Side-chain replacements in a minibinder against a Parabacteroides glycoside hydrolase domain

The surface covered by the binder was largely β-sheet, on a glycoside hydrolase family 97 C-terminal domain-containing protein from Parabacteroides. It included a nonpolar patch around A5, L20 and A22, another around Y46, V57 and V81, and an exposed strand running from V6 to R10. All structures and binding effects described here were computed, not measured.

Target sequence: MGKYAVVARRSGSDWYVSMLNAGDKKQISLPIDFLKNRKGYTATLYYQASEEKKDVVDTKKIRLENRNEVIIDLVGNSGCVLHFSILNFQ

Starting binder, 72 residues: MEKLIKEIDPYILKFLKENGLRIKKIKKLKVDGLTFLRIYAEKKKKKKGKKKKFSFLIPVDFDEDEDIVLII

Structure prediction before any mutation:
């Protein structure tokens, strides 16, 4: 089985979720119940938008709203990172 | 390249090994004040003579806590 992997790591209040796909393109549902207070989080997806420009990383903000999961399209033979960070008024 | 391999999450290294992927190149990138590695890999299949190419993005240089969630 293991043609894809999701590895989540916490750093303080931040979360880094690495998603790796060594198989065909696949859509997964990422449960986000590890976020204890979703209202205070922003989520940013880091991915590659262009095969011609190496070392370019595109970003996309993901709206968490009231959902308990995020839908991620895993392109084949590739990966991405979802970074959760907490907003702080201070 | 051997220095950068030490920065790679052990679970990600295991994933690469289990899928028969050989790391060919690693580049360190900074985006939004975050640091990433882009890992270029190829599959070690000898059949057909074709090599499959892969590109993964992983985060590095963050002060990680002990918690880990593996979702497959």
């Amino acid at each position: 089985m293991g043609k894809y992997a999701v590895v989540a790591r916490r750093s303080g209040s931040d979360w880094y979720v690495s998603m790796l796909n060594a198989g065909d393109k696949k859509q997964i549902s990422l449960p986000i119940d590890f976020l204890k207070n979703r209202k205070g989080y922003t989520a940013t997806l880091y991915y590659q938008a262009s095969e011609e420009k190496k070392d370019v990383v595109d970003t996309k903000k993901i709206r968490l709203e009231n959902r308990n999961e995020v839908i991620i399209d895993l392109v084949g033979n590739s990966g991405c990172v979802l970074h959760f960070s907490i907003l702080n008024f201070q | 390249m051997e220095k950068l391999i030490k920065e790679i999450d052990p679970y990600i290294l295991k994933f690469l090994k289990e899928n028969g992927l050989r790391i060919k190149k690693i580049k360190k990138l900074k985006v939004d004040g975050l640091t990433f590695l882009r890992i270029y890999a190829e599959k070690k299949k000898k059949k057909k003579g074709k090599k499959k190419k892969f590109s993964f993005l992983i985060p590095v240089d963050f002060d990680e806590d002990e918690d880990i969630v593996l979702i497959i």

The binder laid its second helix over the first patch, set its own sheet against the second, and paired its fourth strand with the exposed target strand. Each round modified the reference, meaning the best design so far, and was compared with it.

In the first round, with F36I and V69M included, the binder was predicted to track the starting design closely. Binder I36 still touched target Y46 but no longer reached V81, while M69 kept its backbone hydrogen bond to target A8 and added contact with W15. The loss and gain may have offset each other, and neither replacement was kept.

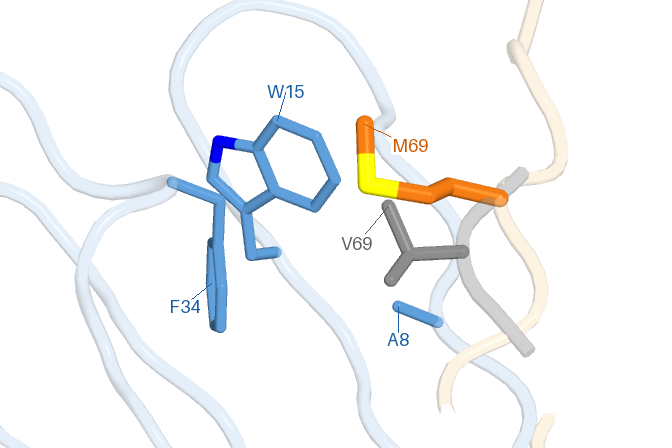
V69M near target A8, W15 and F34, with the old side chain gray, the new one orange and target residues blue. The close-ups each come from a single predicted structure, whose polar contacts are dashed; some don't hold up in repeat predictions, and the text doesn't count them.

In silico, L57E with P59V lowered affinity for the target. Binder L57, on the third strand, had rested against target Y46, V57 and V81; glutamate left this patch and hydrogen-bonded to Q48 instead. Since V59 preserved the proline's contacts with target Y16 and V81, the lost nonpolar packing was the likelier cause.

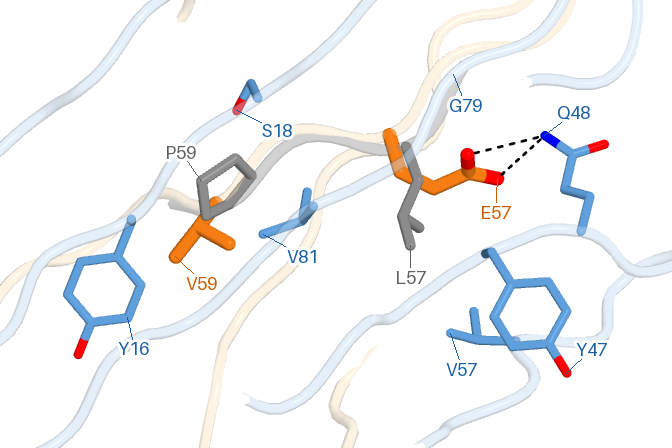
L57E and P59V among target Y16, Q48, V57 and V81.

The F15M and F36E variant was predicted to be far less able to bind. The helical F15 had covered target K3, Y4, A5, L20 and A22, and F36 had lain against Y46 and V81. The variant could not be placed reliably on the target, so its contacts were unknown, although removing an aromatic ring from both patches plausibly weakened both.

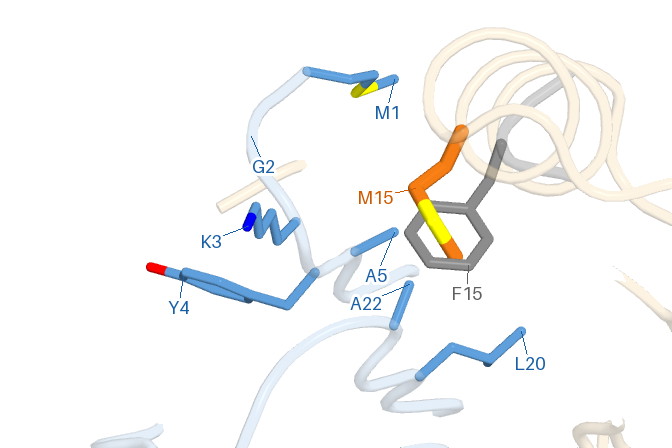
F15M beside target K3, Y4, A5, L20 and A22.

With F15V and L29E, the binder was expected to fall far short of the reference. Valine retained target Y4, A5 and L20 but lost K3 and A22, and the hydrogen bond from binder N19 to target G2 disappeared. Binder position 29 only grazed the target before and after, though a charge there might have disturbed the binder's own sheet.

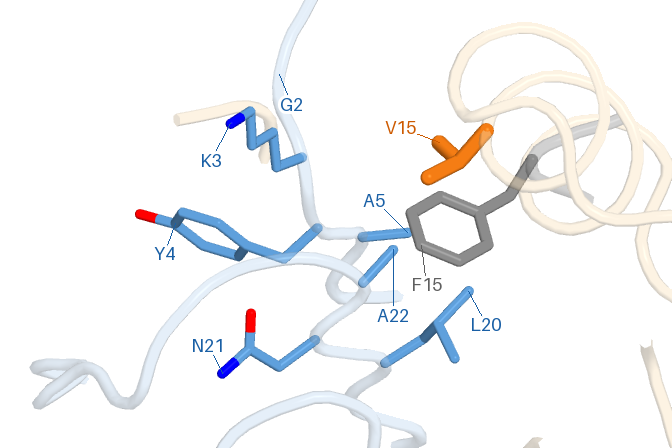
F15V beside target Y4, A5, L20 and A22.

Modelled affinity dropped sharply with L29A and K53S. Both original side chains had been marginal to the interface, L29 near target D55 and V57 and K53 near N77, and the new ones contributed little. Binder S55 lost its backbone pairing with target N77, but the direct contacts did not explain so large an effect.

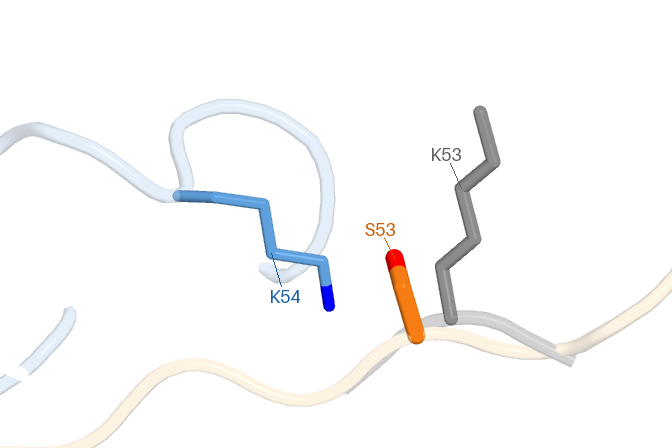
K53S near target K54.

The F15L and K52E variant appeared, by prediction, about as able to bind as the reference. Leucine only brushed target A5 and V7, whereas E52 formed a hydrogen bond to target N77, which the lysine had scarcely reached. That bond may have compensated for the lost ring, or leucine may simply have been tolerated.

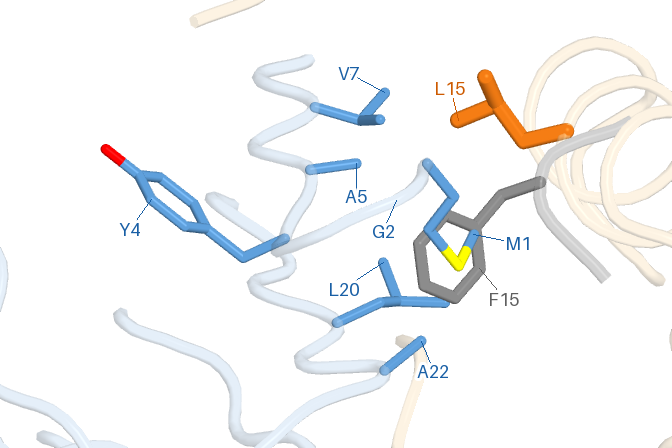
F15L near target A5, V7, L20 and A22.

Carrying V31A and F62H, the binder was computed to stay level with the reference. Alanine maintained the valine's contacts with target Y46 and V57. In the loop after the binder's third strand, histidine kept target Y16 but gave up R9 and S11, suggesting that the phenylalanine's wider reach was dispensable.

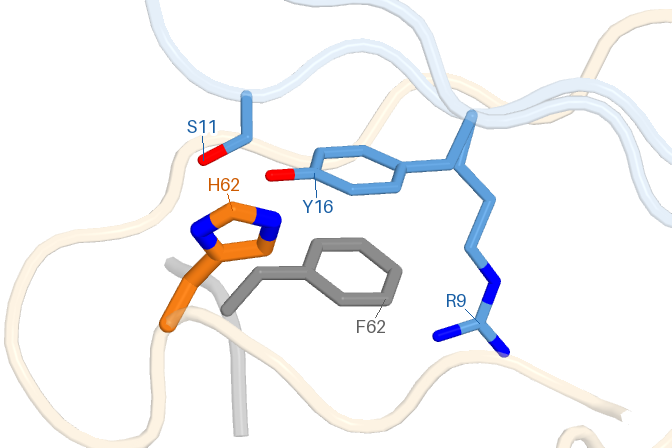
F62H beside target R9, S11 and Y16.

In silico, F54K with E64V raised affinity, and this variant became the reference. Binder F54 had lain against target A22 and N77; lysine preserved both contacts and added hydrogen bonds to N77 and the A22 backbone. Its long chain and polar tip seemed suited to this partly polar rim. Binder V64 exchanged a salt bridge with target R9 for packing against it, and the two contributions could not be separated.

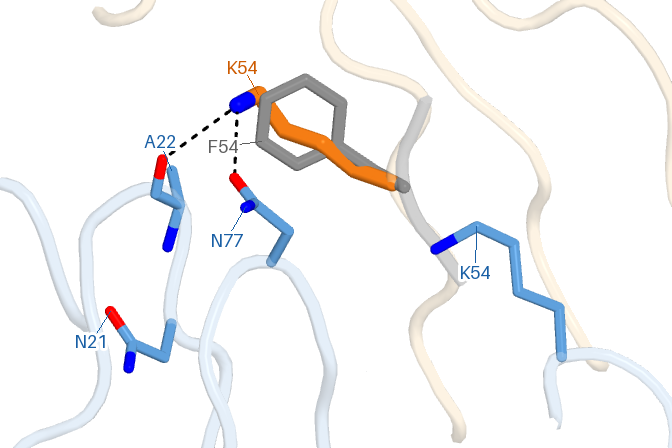
F54K beside target N21, A22 and N77.

The K53R and F56L variant was judged much less able to bind in the model. Binder F56 had spanned target L20, A22 and S78, but leucine reached only L20. Arginine also lost the backbone hydrogen bond from binder position 53 to target K54, so both changes may have loosened the third strand.

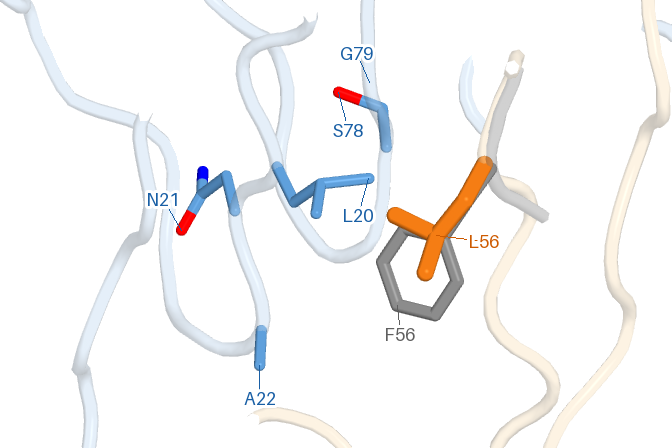
F56L beside target L20, A22 and S78.

With F15A and E66Q, the binder was predicted to underperform the reference. Alanine left the patch beneath the binder's helix almost uncovered, just grazing target A5. On the fourth strand, glutamine kept the backbone pairing with target R10, but replaced a salt bridge to it with a neutral hydrogen bond and lost contact with W15. Either loss could have mattered.

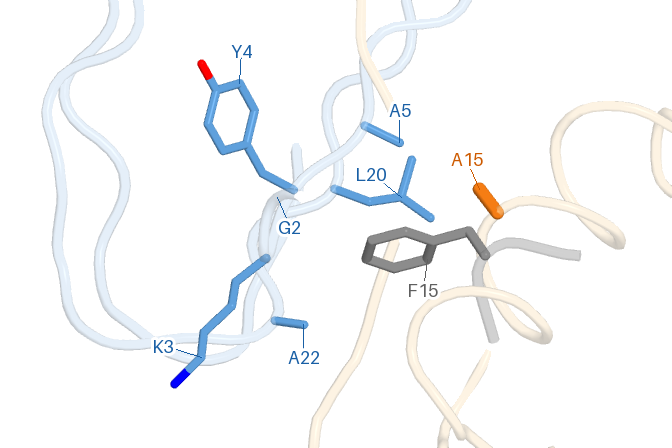
F15A near target Y4, A5, L20 and A22.

Computed affinity fell steeply with D9E and F56L. Binder E9 conserved the salt bridge to target R9, while L56 again lost target A22 and S78, and binder K54 lost its hydrogen bond to A22. A second large decline, this time with a conservative partner, pointed toward the missing ring at position 56.

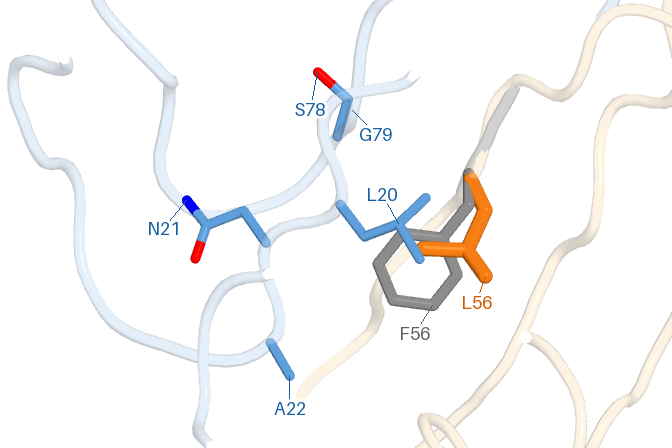
F56L near target L20, N21, A22 and S78.

The F36Y and K53E variant was expected to bind less well. Tyrosine touched target Y46 and V81 as phenylalanine had, while E53 lay against target K54 without the former backbone hydrogen bond. That lost bond, or a hydroxyl in nonpolar surroundings, might have been responsible.

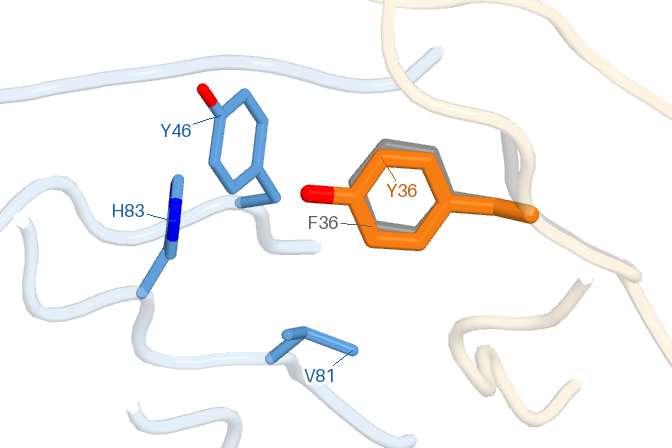
F36Y beside target Y46, V81 and H83.

With F56I and V64I in place, the binder was modelled as far weaker than the reference. Binder I64 packed against target R9 just as valine had, but I56 made no stable contact, and the neighbouring binder residues 53 to 55 lost hydrogen bonds to the target. A branched aliphatic side chain apparently could not stand in for the flat ring.

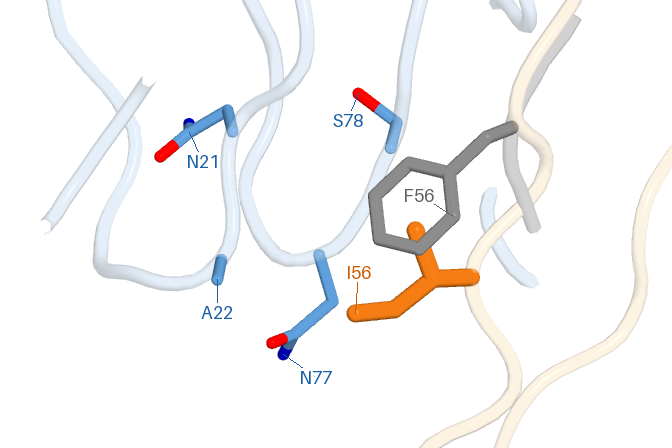
F56I near target A22, N77 and S78, with the old binder laid onto the new pose.

In silico, E18H with I72V left affinity essentially unaltered, and the reference was retained. On the binder's helix, histidine packed against target M1 and hydrogen-bonded to its backbone, where glutamate had hardly touched. The terminal valine lost the isoleucine's hold on target Y4 and P31, so these peripheral changes may have cancelled.

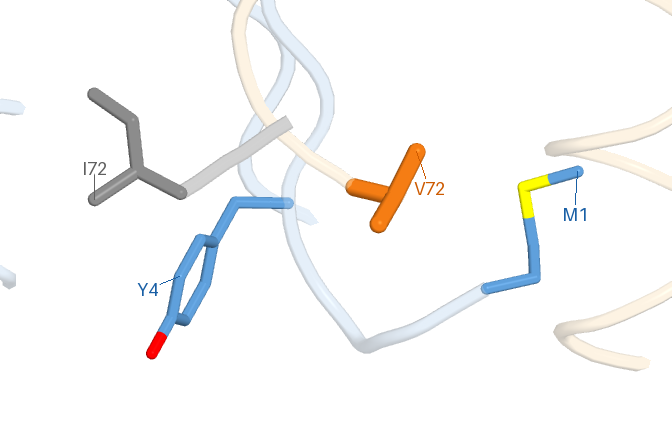
I72V near target M1 and Y4, with the old binder laid onto the new pose.

The K53R and L57D variant was predicted to be much poorer at binding. Like glutamate earlier, aspartate abandoned target Y46, V57 and V81 for Q48, and binder R38 lost its hydrogen bond to Q48. A carboxylate seemed ill suited to this patch, although R53, again lacking the backbone bond to target K54, may have shared responsibility.

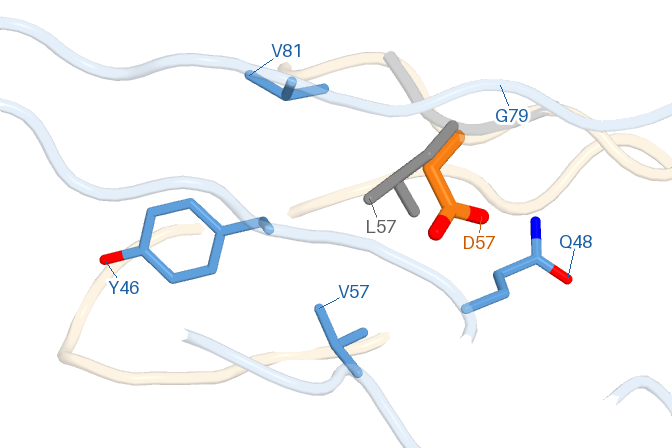
L57D among target Y46, Q48, V57 and V81.

With R38K and L70F, the binder was predicted to outbind the reference, and both replacements were carried forward. In the reference, binder L70 had paired with the backbone of target V6 and touched V6 and F34. Phenylalanine kept these contacts and extended to A8, L30 and P31. Binder K38 retained hydrogen bonds to target Q48 and K54 but lost the one to V56. Fuller coverage of a nonpolar surface was the likelier source of the gain, though neither replacement was tested alone.

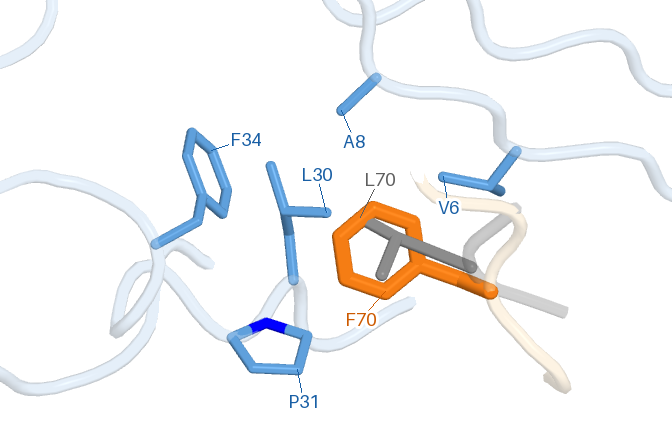
L70F among target V6, A8, L30, P31 and F34.

Modelled affinity declined with F15I and D63S. Isoleucine kept target Y4 and A5 and touched G2, but lost M1, K3, L20 and A22. Binder S63 retained its backbone bond to target S11 and added a further hydrogen bond, which made the reduced coverage at position 15 the more plausible cause.

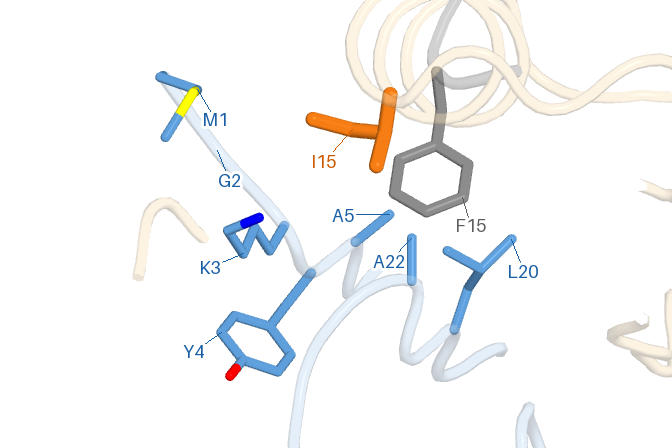
F15I beside target G2, Y4, A5, L20 and A22.

The F62I and D67T variant was computed to be about as able to bind as the reference, and was not adopted. Like histidine before it, binder I62 kept only target Y16, while T67 scarcely touched the target R9 against which aspartate had packed. Neither contact with R9 appeared essential.

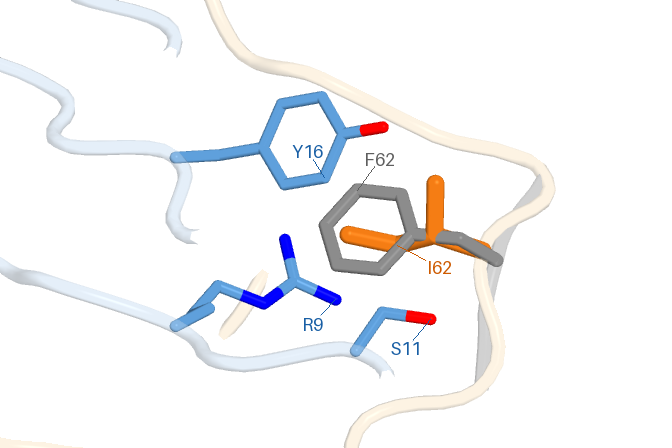
F62I beside target R9, S11 and Y16.

The best design overall therefore combined F54K, E64V, R38K and L70F. It was predicted to bind far better than the starting design, with a confidently modelled interface.

Final sequence: MEKLIKEIDPYILKFLKENGLRIKKIKKLKVDGLTFLKIYAEKKKKKKGKKKKKSFLIPVDFDVDEDIVFII

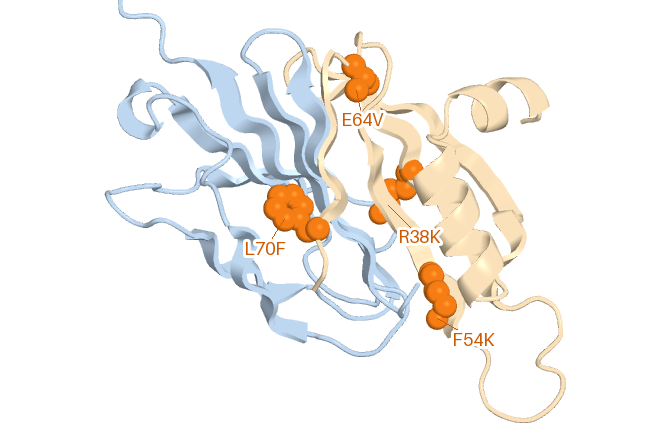
The final complex, with the target pale blue, the binder pale orange and side chains that differ from the start as orange spheres.

The predictions favored a binder that covered this target's nonpolar patches with large hydrophobic side chains. These were phenylalanine at binder position 56 over target L20, A22 and S78, leucine at 57 against target Y46, V57 and V81, and phenylalanine at 70 over target V6, A8, L30, P31 and F34. Phenylalanine was also the safest choice at binder position 15, where only the leucine variant held level, and at 36, where only the isoleucine variant did. Around these patches, the favored design paired its third and fourth strands with the target backbone, and used lysines at 38 and 54 to hydrogen-bond with target Q48 and N77, respectively. Binder position 62 tolerated varied side chains.

The predictions argued against acidic residues at binder position 57, aliphatic residues at 56 and small ones at 15. Every variant that altered binder L29 or K53 also fared worse, despite their modest contacts. Because replacements were always made in pairs, these preferences remained inferences, firmest where the same position gave a similar result with different partners.